A lone tryptophan, followed along the chain by two acidic residues with a valine between them, marks the site on this target, an HMA domain-containing protein from Cytophagales. The binder is an antibody Fv. Every structure and change in binding described here comes from computational assessment of predicted interfaces, and none has been measured.

Target sequence: MDKQIKFKTNVKCGACVAGITPAMDNLKAKHWEVDLTSPDRILTVQGEIKPEEIKAALDRSGYKGESI

Starting design: VH: EVQLVESGGGLVKPGGSLKLSCAASGFTFSSYYMSWVRQTPEKRLEWVATINRDGSFTYYPDSVKGRFTISRDNAKNSLYLQMSSLRSEDTAMYYCAREKFDRRRFRYIDYWGQGTSVTVSS VL: EIVLTQSPALMAASPGEKVTITCSVSLSDGDSVLFWYQQKSETSPKPWIYGTSNLASGVPVRFSGSGSGTSYSLTISSMEAEDAATYYCQQASDSPQTFGGGTKLEIK

In silico complex, binder last:
Amino acid sequence: MDKQIKFKTNVKCGACVAGITPAMDNLKAKHWEVDLTSPDRILTVQGEIKPEEIKAALDRSGYKGESI
Amino acid sequence: EVQLVESGGGLVKPGGSLKLSCAASGFTFSSYYMSWVRQTPEKRLEWVATINRDGSFTYYPDSVKGRFTISRDNAKNSLYLQMSSLRSEDTAMYYCAREKFDRRRFRYIDYWGQGTSVTVSS
Amino acid sequence: EIVLTQSPALMAASPGEKVTITCSVSLSDGDSVLFWYQQKSETSPKPWIYGTSNLASGVPVRFSGSGSGTSYSLTISSMEAEDAATYYCQQASDSPQTFGGGTKLEIK
């Protein structure tokens, strides 16, 4: 069963998702997505990735996230 | 073969309650976001509720927030919609929907159920 | 909330005619895609076009989708009787997801 880590984010748009993609892809997660139609712009990450690494990837890209 | 079969629709008076069910088969239910979408008598499509893969997050439009609750039981491959404080404008065909993400960010419906009819009338 | 306006609301086409259905989006962030669903009488909708231009499984190649920004279209290169249906567009770029009002396409 794949572990899913969820973050509330301030990622607001499609271009914003393009902006975080280099840092998110470098995490080598099994899968990730941002639900732009969710009010809190929920980022979901599947794989053995620590929440601290995800937060750092968002920070490096100029965005904020809070683990849930 | 993927199947989504809704049930629990019917006739109910304003202010009443109703619980819809959706039985899923032919795919790994827990791997998908699920939603309810309704079609009004005027044939307009309206999104009603979404639930993520493990049920940890749910989303609603303002028109139903506080009155409707989406839930899922992944062990039973089942999706639910508890509706309360029903109004005449809630009259619609209710579809269970399986969803995917396009380009990691655009959530869309890749399979629609058969629908169950809800009529709210005095 | 993003409003989708489909045009026309109703149209008819003869076999072999080219059909174009449009969907206008009230606001765009410049990196958006559109989704289309086909619904025939007495049935549930079916996924038809995703990501603006990709045909869903089983959709005939005479269908195509295009557009960007605030203007998108679904095109049938040569109308066939089985294409008579209502077509809905959908955006997923902002909360909440919304649908167009539909275009009912009839065969002449």

Numbering is sequential along each chain. Binder residues are marked heavy or light, and all others belong to the target. Each mutant is built on the best design so far, and its substitutions carry forward only if predicted binding improves.

Is the interaction with the target likely to be reinforced by heavy R104G? No, it is predicted to be severely undermined. In CDR-H3, heavy Arg104 lies against Trp32 and Glu33, hydrogen-bonds to the Trp32 backbone and pairs its own backbone with that of Val34. With glycine, no reliable complex emerges. Losing the side chain probably both removes contacts and loosens the loop.

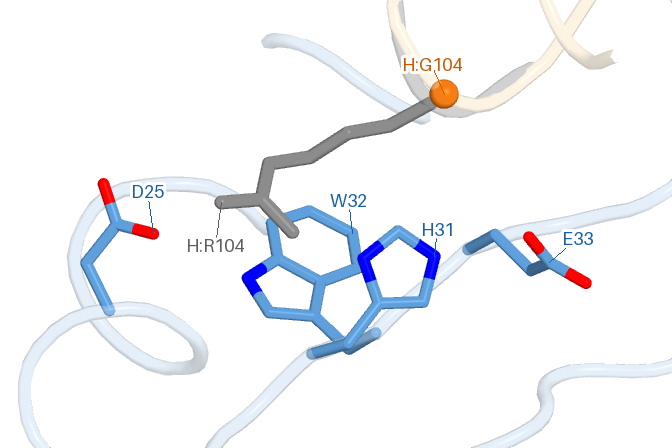
Heavy R104G near Trp32 and Glu33, with the old side chain in gray, the new in orange and target residues in blue. In every panel, a dashed line is a polar contact in that particular model; the text goes by what most predictions agree on, which may be fewer bonds.

What does heavy R53S do to the binder's affinity for the target? It lowers the predicted affinity. Heavy Arg53, in CDR-H2, rests against Gln4 and forms a salt bridge with Glu33. Serine hydrogen-bonds to Gln4, but that short, neutral side chain apparently cannot make up for the lost charge pair.

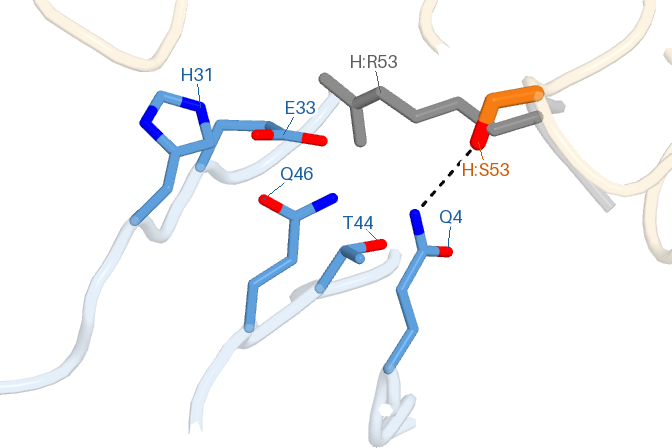
Heavy R53S with target Gln4, His31 and Glu33.

Is the heavy F101H mutant a stronger binder than the best design so far? No, it is predicted to be much weaker. Heavy Phe101 of CDR-H3 lays its ring across Glu33 and Asp35, whereas the histidine mutant cannot be placed with confidence. A smaller, more polar ring seems a poor replacement, even beside acidic residues.

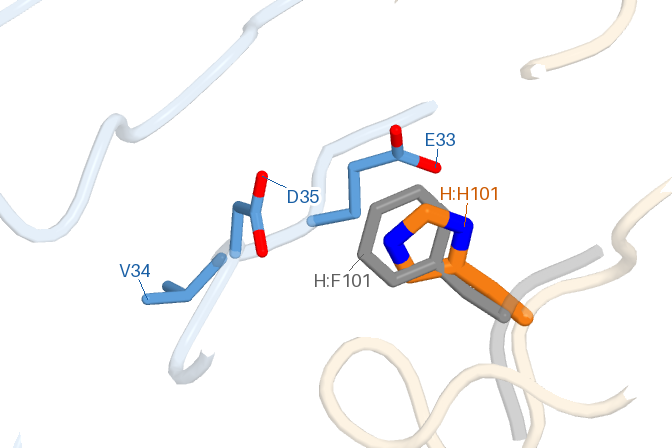
Heavy F101H beside target Glu33, Val34 and Asp35.

Is heavy Y59L an upgrade for binding? No, it is a large predicted downgrade. In CDR-H2, heavy Tyr59 covers Ser38, Pro39 and Ile42, while leucine meets Thr37 instead. Heavy Phe57 trades Lys6 and Ile42 for Ser38, and heavy Arg53 comes away from Gln4. Although heavy Tyr33 gains contact with Asp35, CDR-H2 appears to slip from its place on the target's strands.

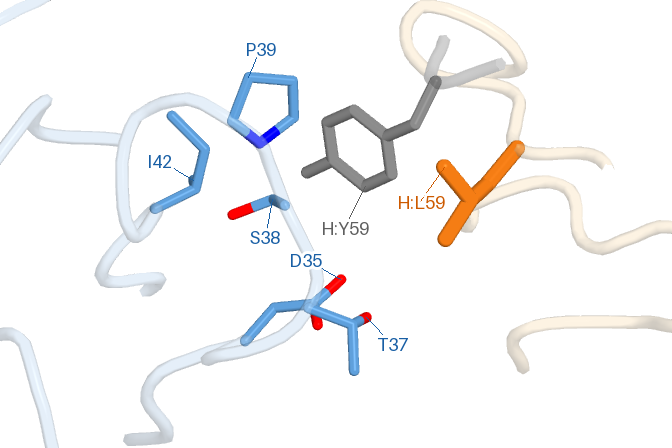
Heavy Y59L among target Thr37, Ser38, Pro39 and Ile42.

Is heavy D54S/light D94Y likely to reinforce the interaction? No, the pair is expected to undermine it badly. Heavy Asp54 in CDR-H2 forms a salt bridge with Lys6, and light Asp94 in CDR-L3 forms one with Arg41. With both charges gone, no convincing binding arrangement is found. Either loss, or the bulk of tyrosine, could be responsible.

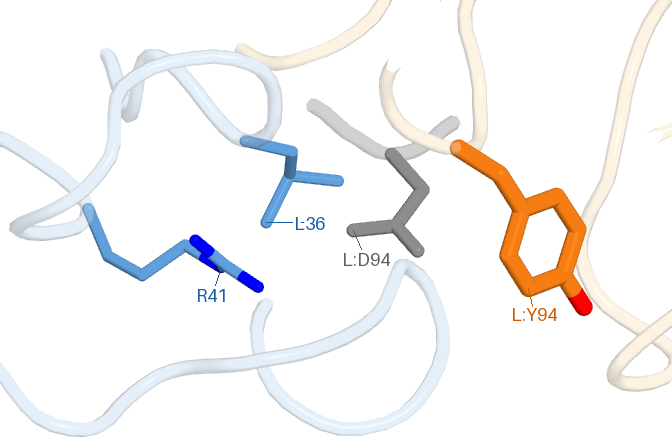
Light D94Y near target Leu36 and Arg41.

What happens to affinity with heavy R105G? The computed affinity falls. Heavy Arg105 reaches from CDR-H3 to Gly14 and Val17 in the target's helix, hydrogen-bonding to the Gly14 backbone and also touching Leu36. Glycine offers only a backbone hydrogen bond with Leu36, and neighboring heavy Arg104 loses its hold on Trp32 and Glu33. New contacts with His31 and Thr37 elsewhere do not seem to compensate.

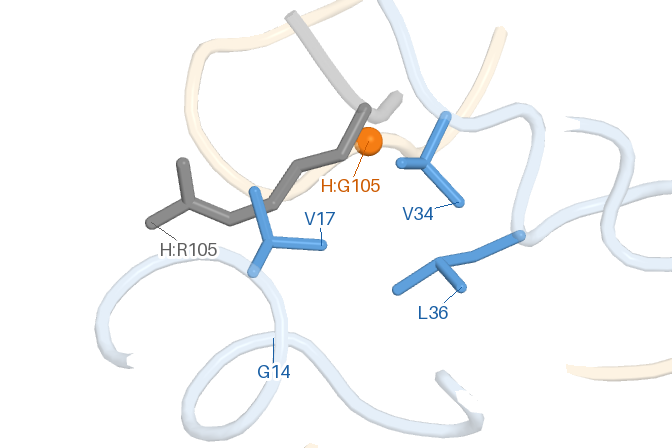
Heavy R105G with target Gly14, Val17 and Leu36.

Does heavy F101E/light D31Y make a stronger binder than the best design so far? No, a far weaker one is predicted. Heavy Phe101 had covered Glu33 and Asp35, while light Asp31 of CDR-L1 had touched Gly14 and Ala15 and hydrogen-bonded to the Ala15 backbone. The mutant has no dependable pose. Glutamate may repel the acidic pair, and tyrosine may suit the start of a helix less well than aspartate, but the effects cannot be separated.

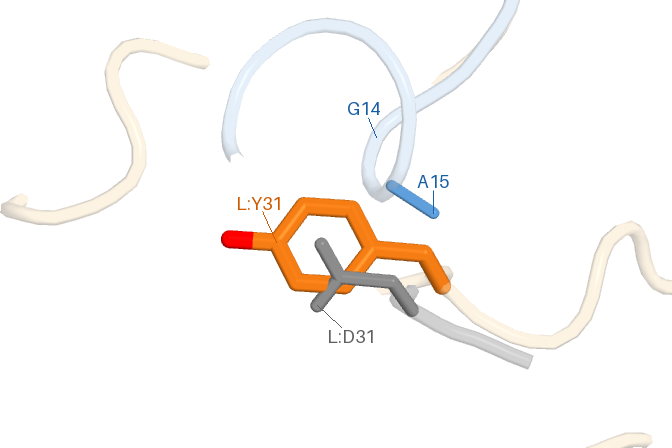
Light D31Y, laid onto the earlier design's pose, by target Gly14 and Ala15.

Is heavy Y33A an upgrade over the best design so far? No, it is a steep downgrade in modelled binding. Heavy Tyr33 in CDR-H1 only grazes Glu33, Asp35 and Thr44, yet alanine leaves the complex uncertain. Such faint contacts do not explain the loss; perhaps the ring supports the surrounding binder loops.

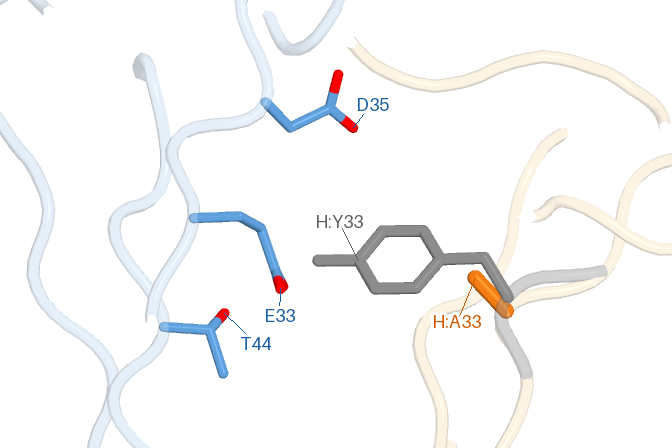
Heavy Y33A, overlaid on the earlier design's pose, with target Glu33, Asp35 and Thr44.

Is the interaction likely to be reinforced by heavy Y59F/F101K/R107P? No, the prediction has it greatly undermined. Heavy position 59 loses its hydroxyl near Ser38 and Pro39, and heavy position 101 loses its ring. Proline removes CDR-H3's heavy Arg107, with its salt bridge to Asp35 and hydrogen bond to Thr37, and may also distort the loop. No trustworthy pose results, and no single substitution can take the blame.

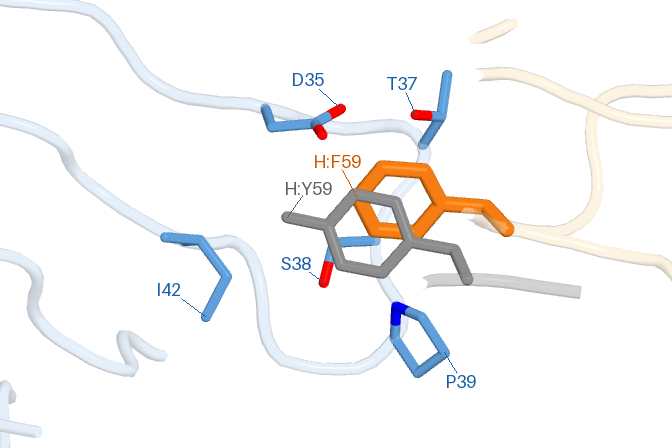
Heavy Y59F near target Ser38, Pro39 and Ile42.

What does heavy R105Y/F106Y do to affinity? It sharply lowers the predicted affinity. Heavy Arg105 had engaged the helix, and both of these CDR-H3 residues had leaned on Leu36. With adjacent tyrosines, the binder finds no well-defined position. A rigid ring may be unable to follow arginine's flexible path to Gly14, though this pair alone cannot show that.

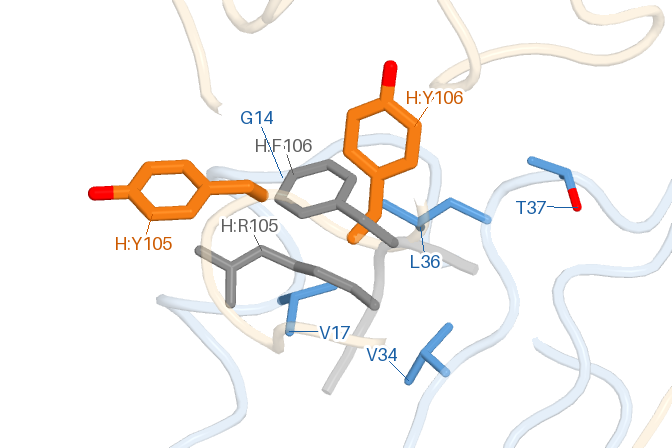
Heavy R105Y/F106Y with target Gly14, Val17 and Leu36.

Is the heavy F106Y mutant a stronger binder than the best design so far? Yes, it is predicted to be stronger, and the substitution is kept. Tyrosine rests on Leu36 just as phenylalanine does, so the contacts do not explain the gain. The result does suggest that the preceding pair suffers from heavy R105Y, alone or in combination.

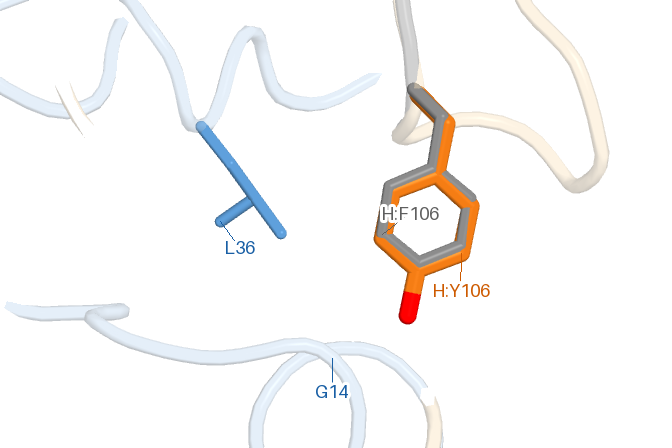
Heavy F106Y beside target Gly14 and Leu36.

Is light S93R an upgrade on the design now carrying heavy F106Y? No, it is a downgrade in predicted binding. Serine and arginine at this CDR-L3 position both merely brush Leu36 and Thr37, and light Asp29 loses its contact with Cys13. The larger, charged side chain may disturb the neighboring loop while adding nothing useful.

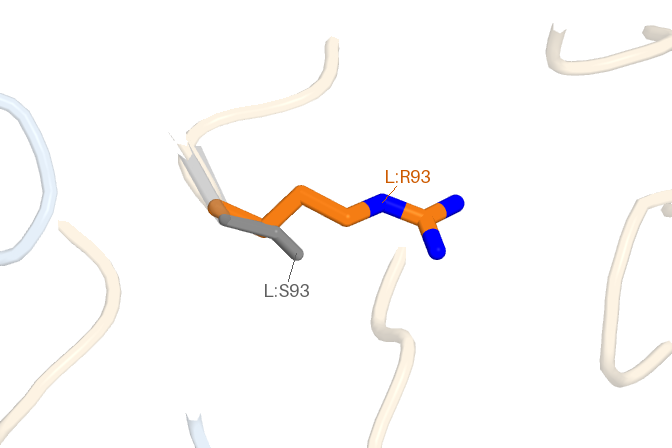
Light S93R, with no target residue close enough to be drawn.

Is heavy F57L/R104N likely to reinforce the interaction? Yes, it is predicted to do so, and both substitutions carry forward. In CDR-H2, heavy Leu57 keeps phenylalanine's contacts with Lys6, Ile42 and Ile68, so an aromatic ring seems unnecessary there. Heavy Asn104 gives up Glu33 but preserves the packing on Trp32 and the hydrogen bonds to the Trp32 and Val34 backbones. Set beside the glycine mutant, this suggests that a hydrogen-bonding side chain matters more than positive charge. Which substitution brings the gain is unresolved.

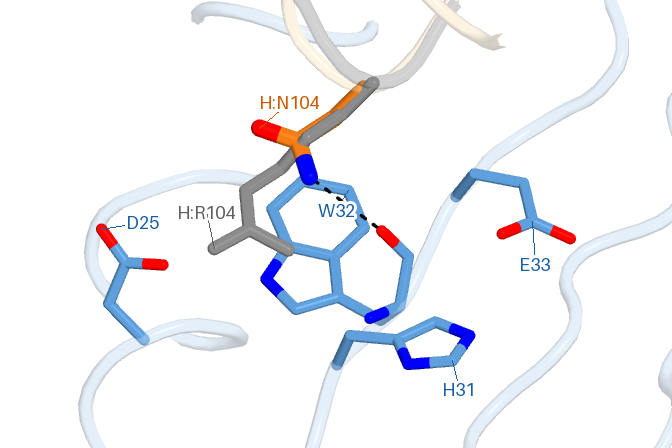
Heavy R104N near target His31, Trp32 and Glu33.

How does heavy N52Q/L57I/Y59M affect affinity? It raises the computed affinity, and all three CDR-H2 substitutions are retained. Heavy Asn52 scarcely reaches Lys6, whereas glutamine, one carbon longer, lies against it and hydrogen-bonds to both Lys6 and Thr44. Heavy Ile57 keeps Lys6 and Ile42 but drops Ile68, heavy Met59 keeps Ser38 but drops Pro39, and heavy Tyr33 settles onto Glu33. The new hydrogen bonds are a plausible source of the gain, although glutamine is not tested alone.

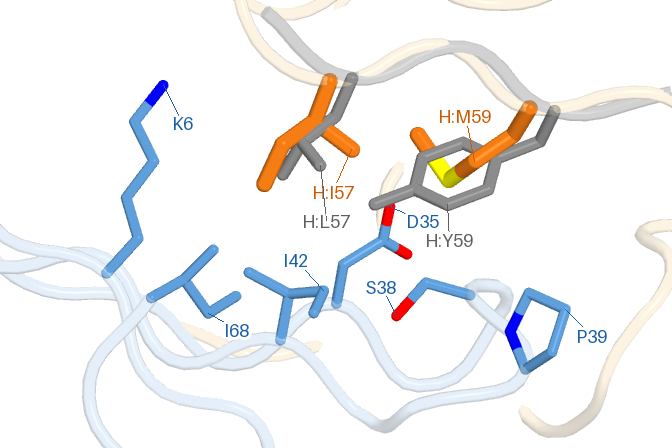
Heavy L57I/Y59M with target Lys6, Ser38, Pro39, Ile42 and Ile68.

Is the heavy F101L/light D29E/light S93A mutant a stronger binder than the best design so far? No, it is modelled as much weaker. Heavy Leu101 still meets Glu33 and Asp35, but light Glu29 in CDR-L1 loses the Cys13 contact, and light Ala93 stays peripheral. The bond from heavy Gln52 to Thr44 disappears, along with packing against Gln4 and Trp32. Added contacts at Thr37 and Pro39 suggest a shifted interface, whose cause this combination cannot isolate.

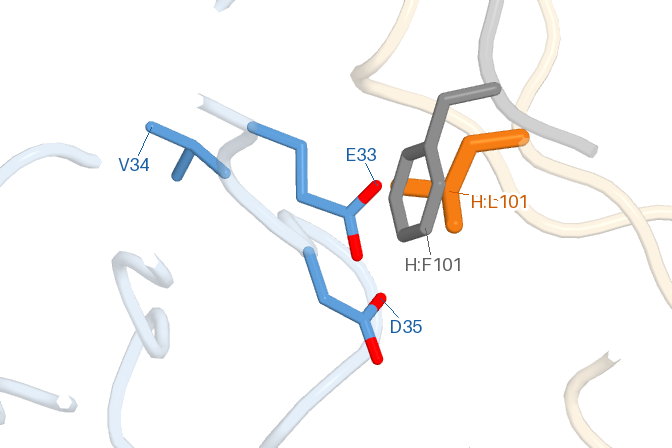
Heavy F101L with target Glu33, Val34 and Asp35.

Is heavy D54K/R105D an upgrade for binding? No, a major downgrade is predicted. Both substitutions reverse a charge, and no reliable complex is obtained. Lysine replaces the salt-bridge partner of Lys6 and probably repels it. Aspartate is likely too short to reproduce heavy Arg105's contacts with Gly14, Val17, Ala18 and Leu36. Either could account for the loss.

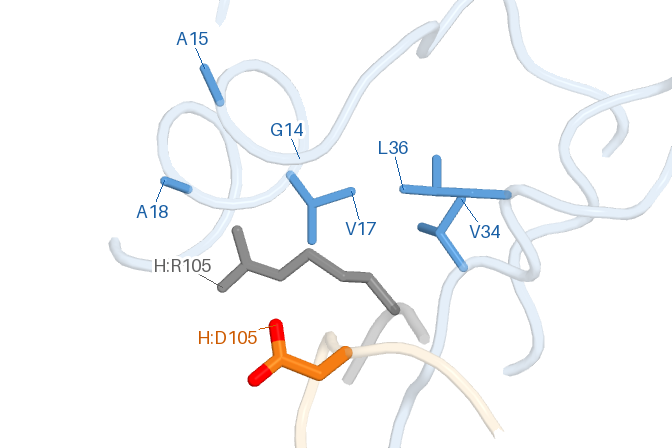
Heavy R105D, placed on the earlier design's pose, near target Gly14, Val17, Ala18 and Leu36.

Is the interaction likely to be reinforced by heavy F101L alone? No, it is expected to be heavily undermined. Leucine touches Glu33 and Asp35 as phenylalanine does, but heavy Gln52 loses its bond to Thr44, heavy Arg53 leaves Gln4, and heavy Asn104 loses its bond to the Trp32 backbone. Fresh contacts with Glu33, Leu36 and Pro39 do not appear to offset this. The flat phenyl ring may set the spacing for surrounding contacts, and its loss could suffice to explain the earlier triple mutant containing heavy F101L.

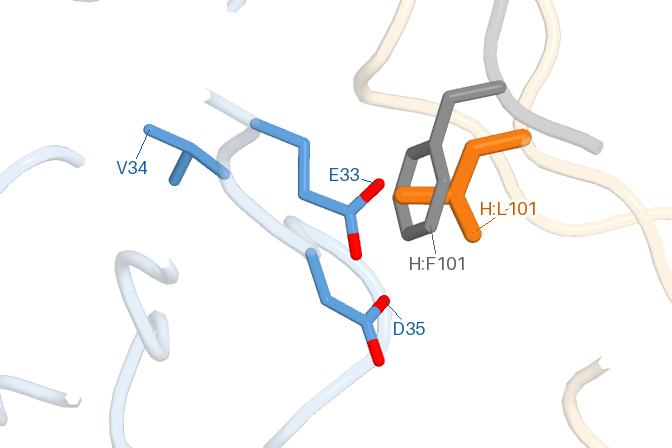
Heavy F101L beside target Glu33, Val34 and Asp35.

What does heavy N104Y/light S93D do to affinity? It lowers the predicted affinity drastically. Heavy Asn104 had bonded to the backbones of Trp32 and Val34, while light Ser93 had only skimmed Lys12, Leu36 and Thr37. The mutant's placement is uncertain. Tyrosine may be too bulky to preserve those bonds, but the added light-chain charge could also contribute.

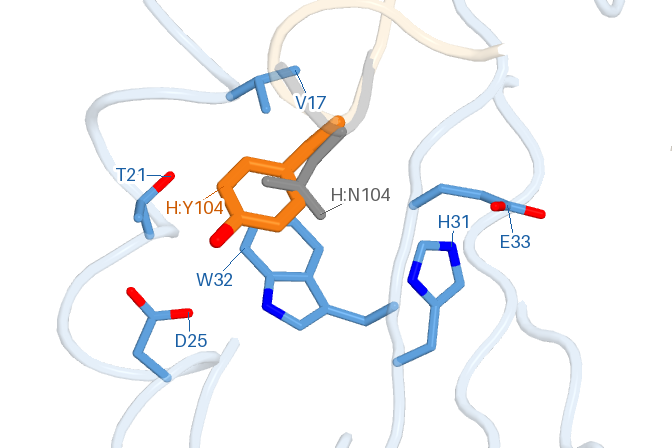
Heavy N104Y near target Thr21, Asp25, Trp32 and Glu33.

The best design overall carries heavy N52Q/F57I/Y59M/R104N/F106Y with an unchanged light chain. It has a confidently modelled interface and is predicted to bind far better than the starting design.

Final design: VH: EVQLVESGGGLVKPGGSLKLSCAASGFTFSSYYMSWVRQTPEKRLEWVATIQRDGSITMYPDSVKGRFTISRDNAKNSLYLQMSSLRSEDTAMYYCAREKFDRNRYRYIDYWGQGTSVTVSS VL: EIVLTQSPALMAASPGEKVTITCSVSLSDGDSVLFWYQQKSETSPKPWIYGTSNLASGVPVRFSGSGSGTSYSLTISSMEAEDAATYYCQQASDSPQTFGGGTKLEIK

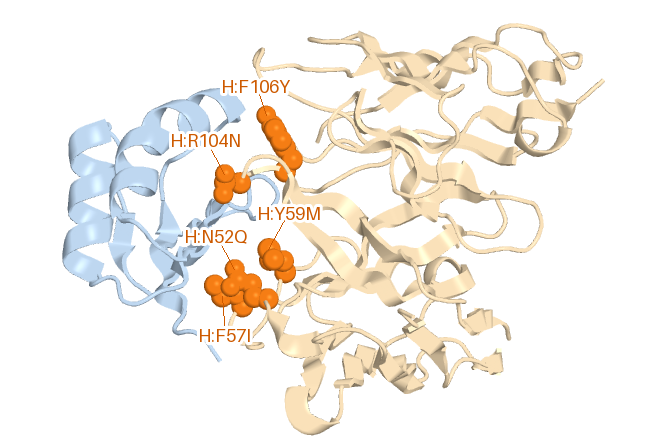
The whole final complex, with the target in pale blue, the binder in pale orange and side chains that differ from the start as orange spheres.

Against this target, the predictions favor a phenylalanine at heavy 101 over Glu33 and Asp35, with heavy Arg53 and heavy Arg107 pairing with those acids and heavy Tyr33 alongside. Heavy 104 suits a side chain such as asparagine, which hydrogen-bonds to the Trp32 backbone while its main chain pairs with Val34. A long arginine at heavy 105 reaches the helix, and tyrosine is preferred to phenylalanine at heavy 106, against Leu36.

Around Lys6, Ser38 and Ile42, the favored combination is glutamine at heavy 52, aspartate at heavy 54, and hydrophobic isoleucine and methionine at heavy 57 and 59. Light Asp29 and light Asp31 meet the start of the helix, light Asp94 pairs with Arg41, and light Ser95 and light Gln97 hold Thr37, though none of these is tested alone.

The predictions argue against replacing heavy Phe101, trimming heavy Tyr33 or heavy Arg53, and placing glycine at heavy 104 or 105, leucine at heavy 59 or arginine at light 93. Combinations that remove or reverse salt-bridging charges also fare poorly.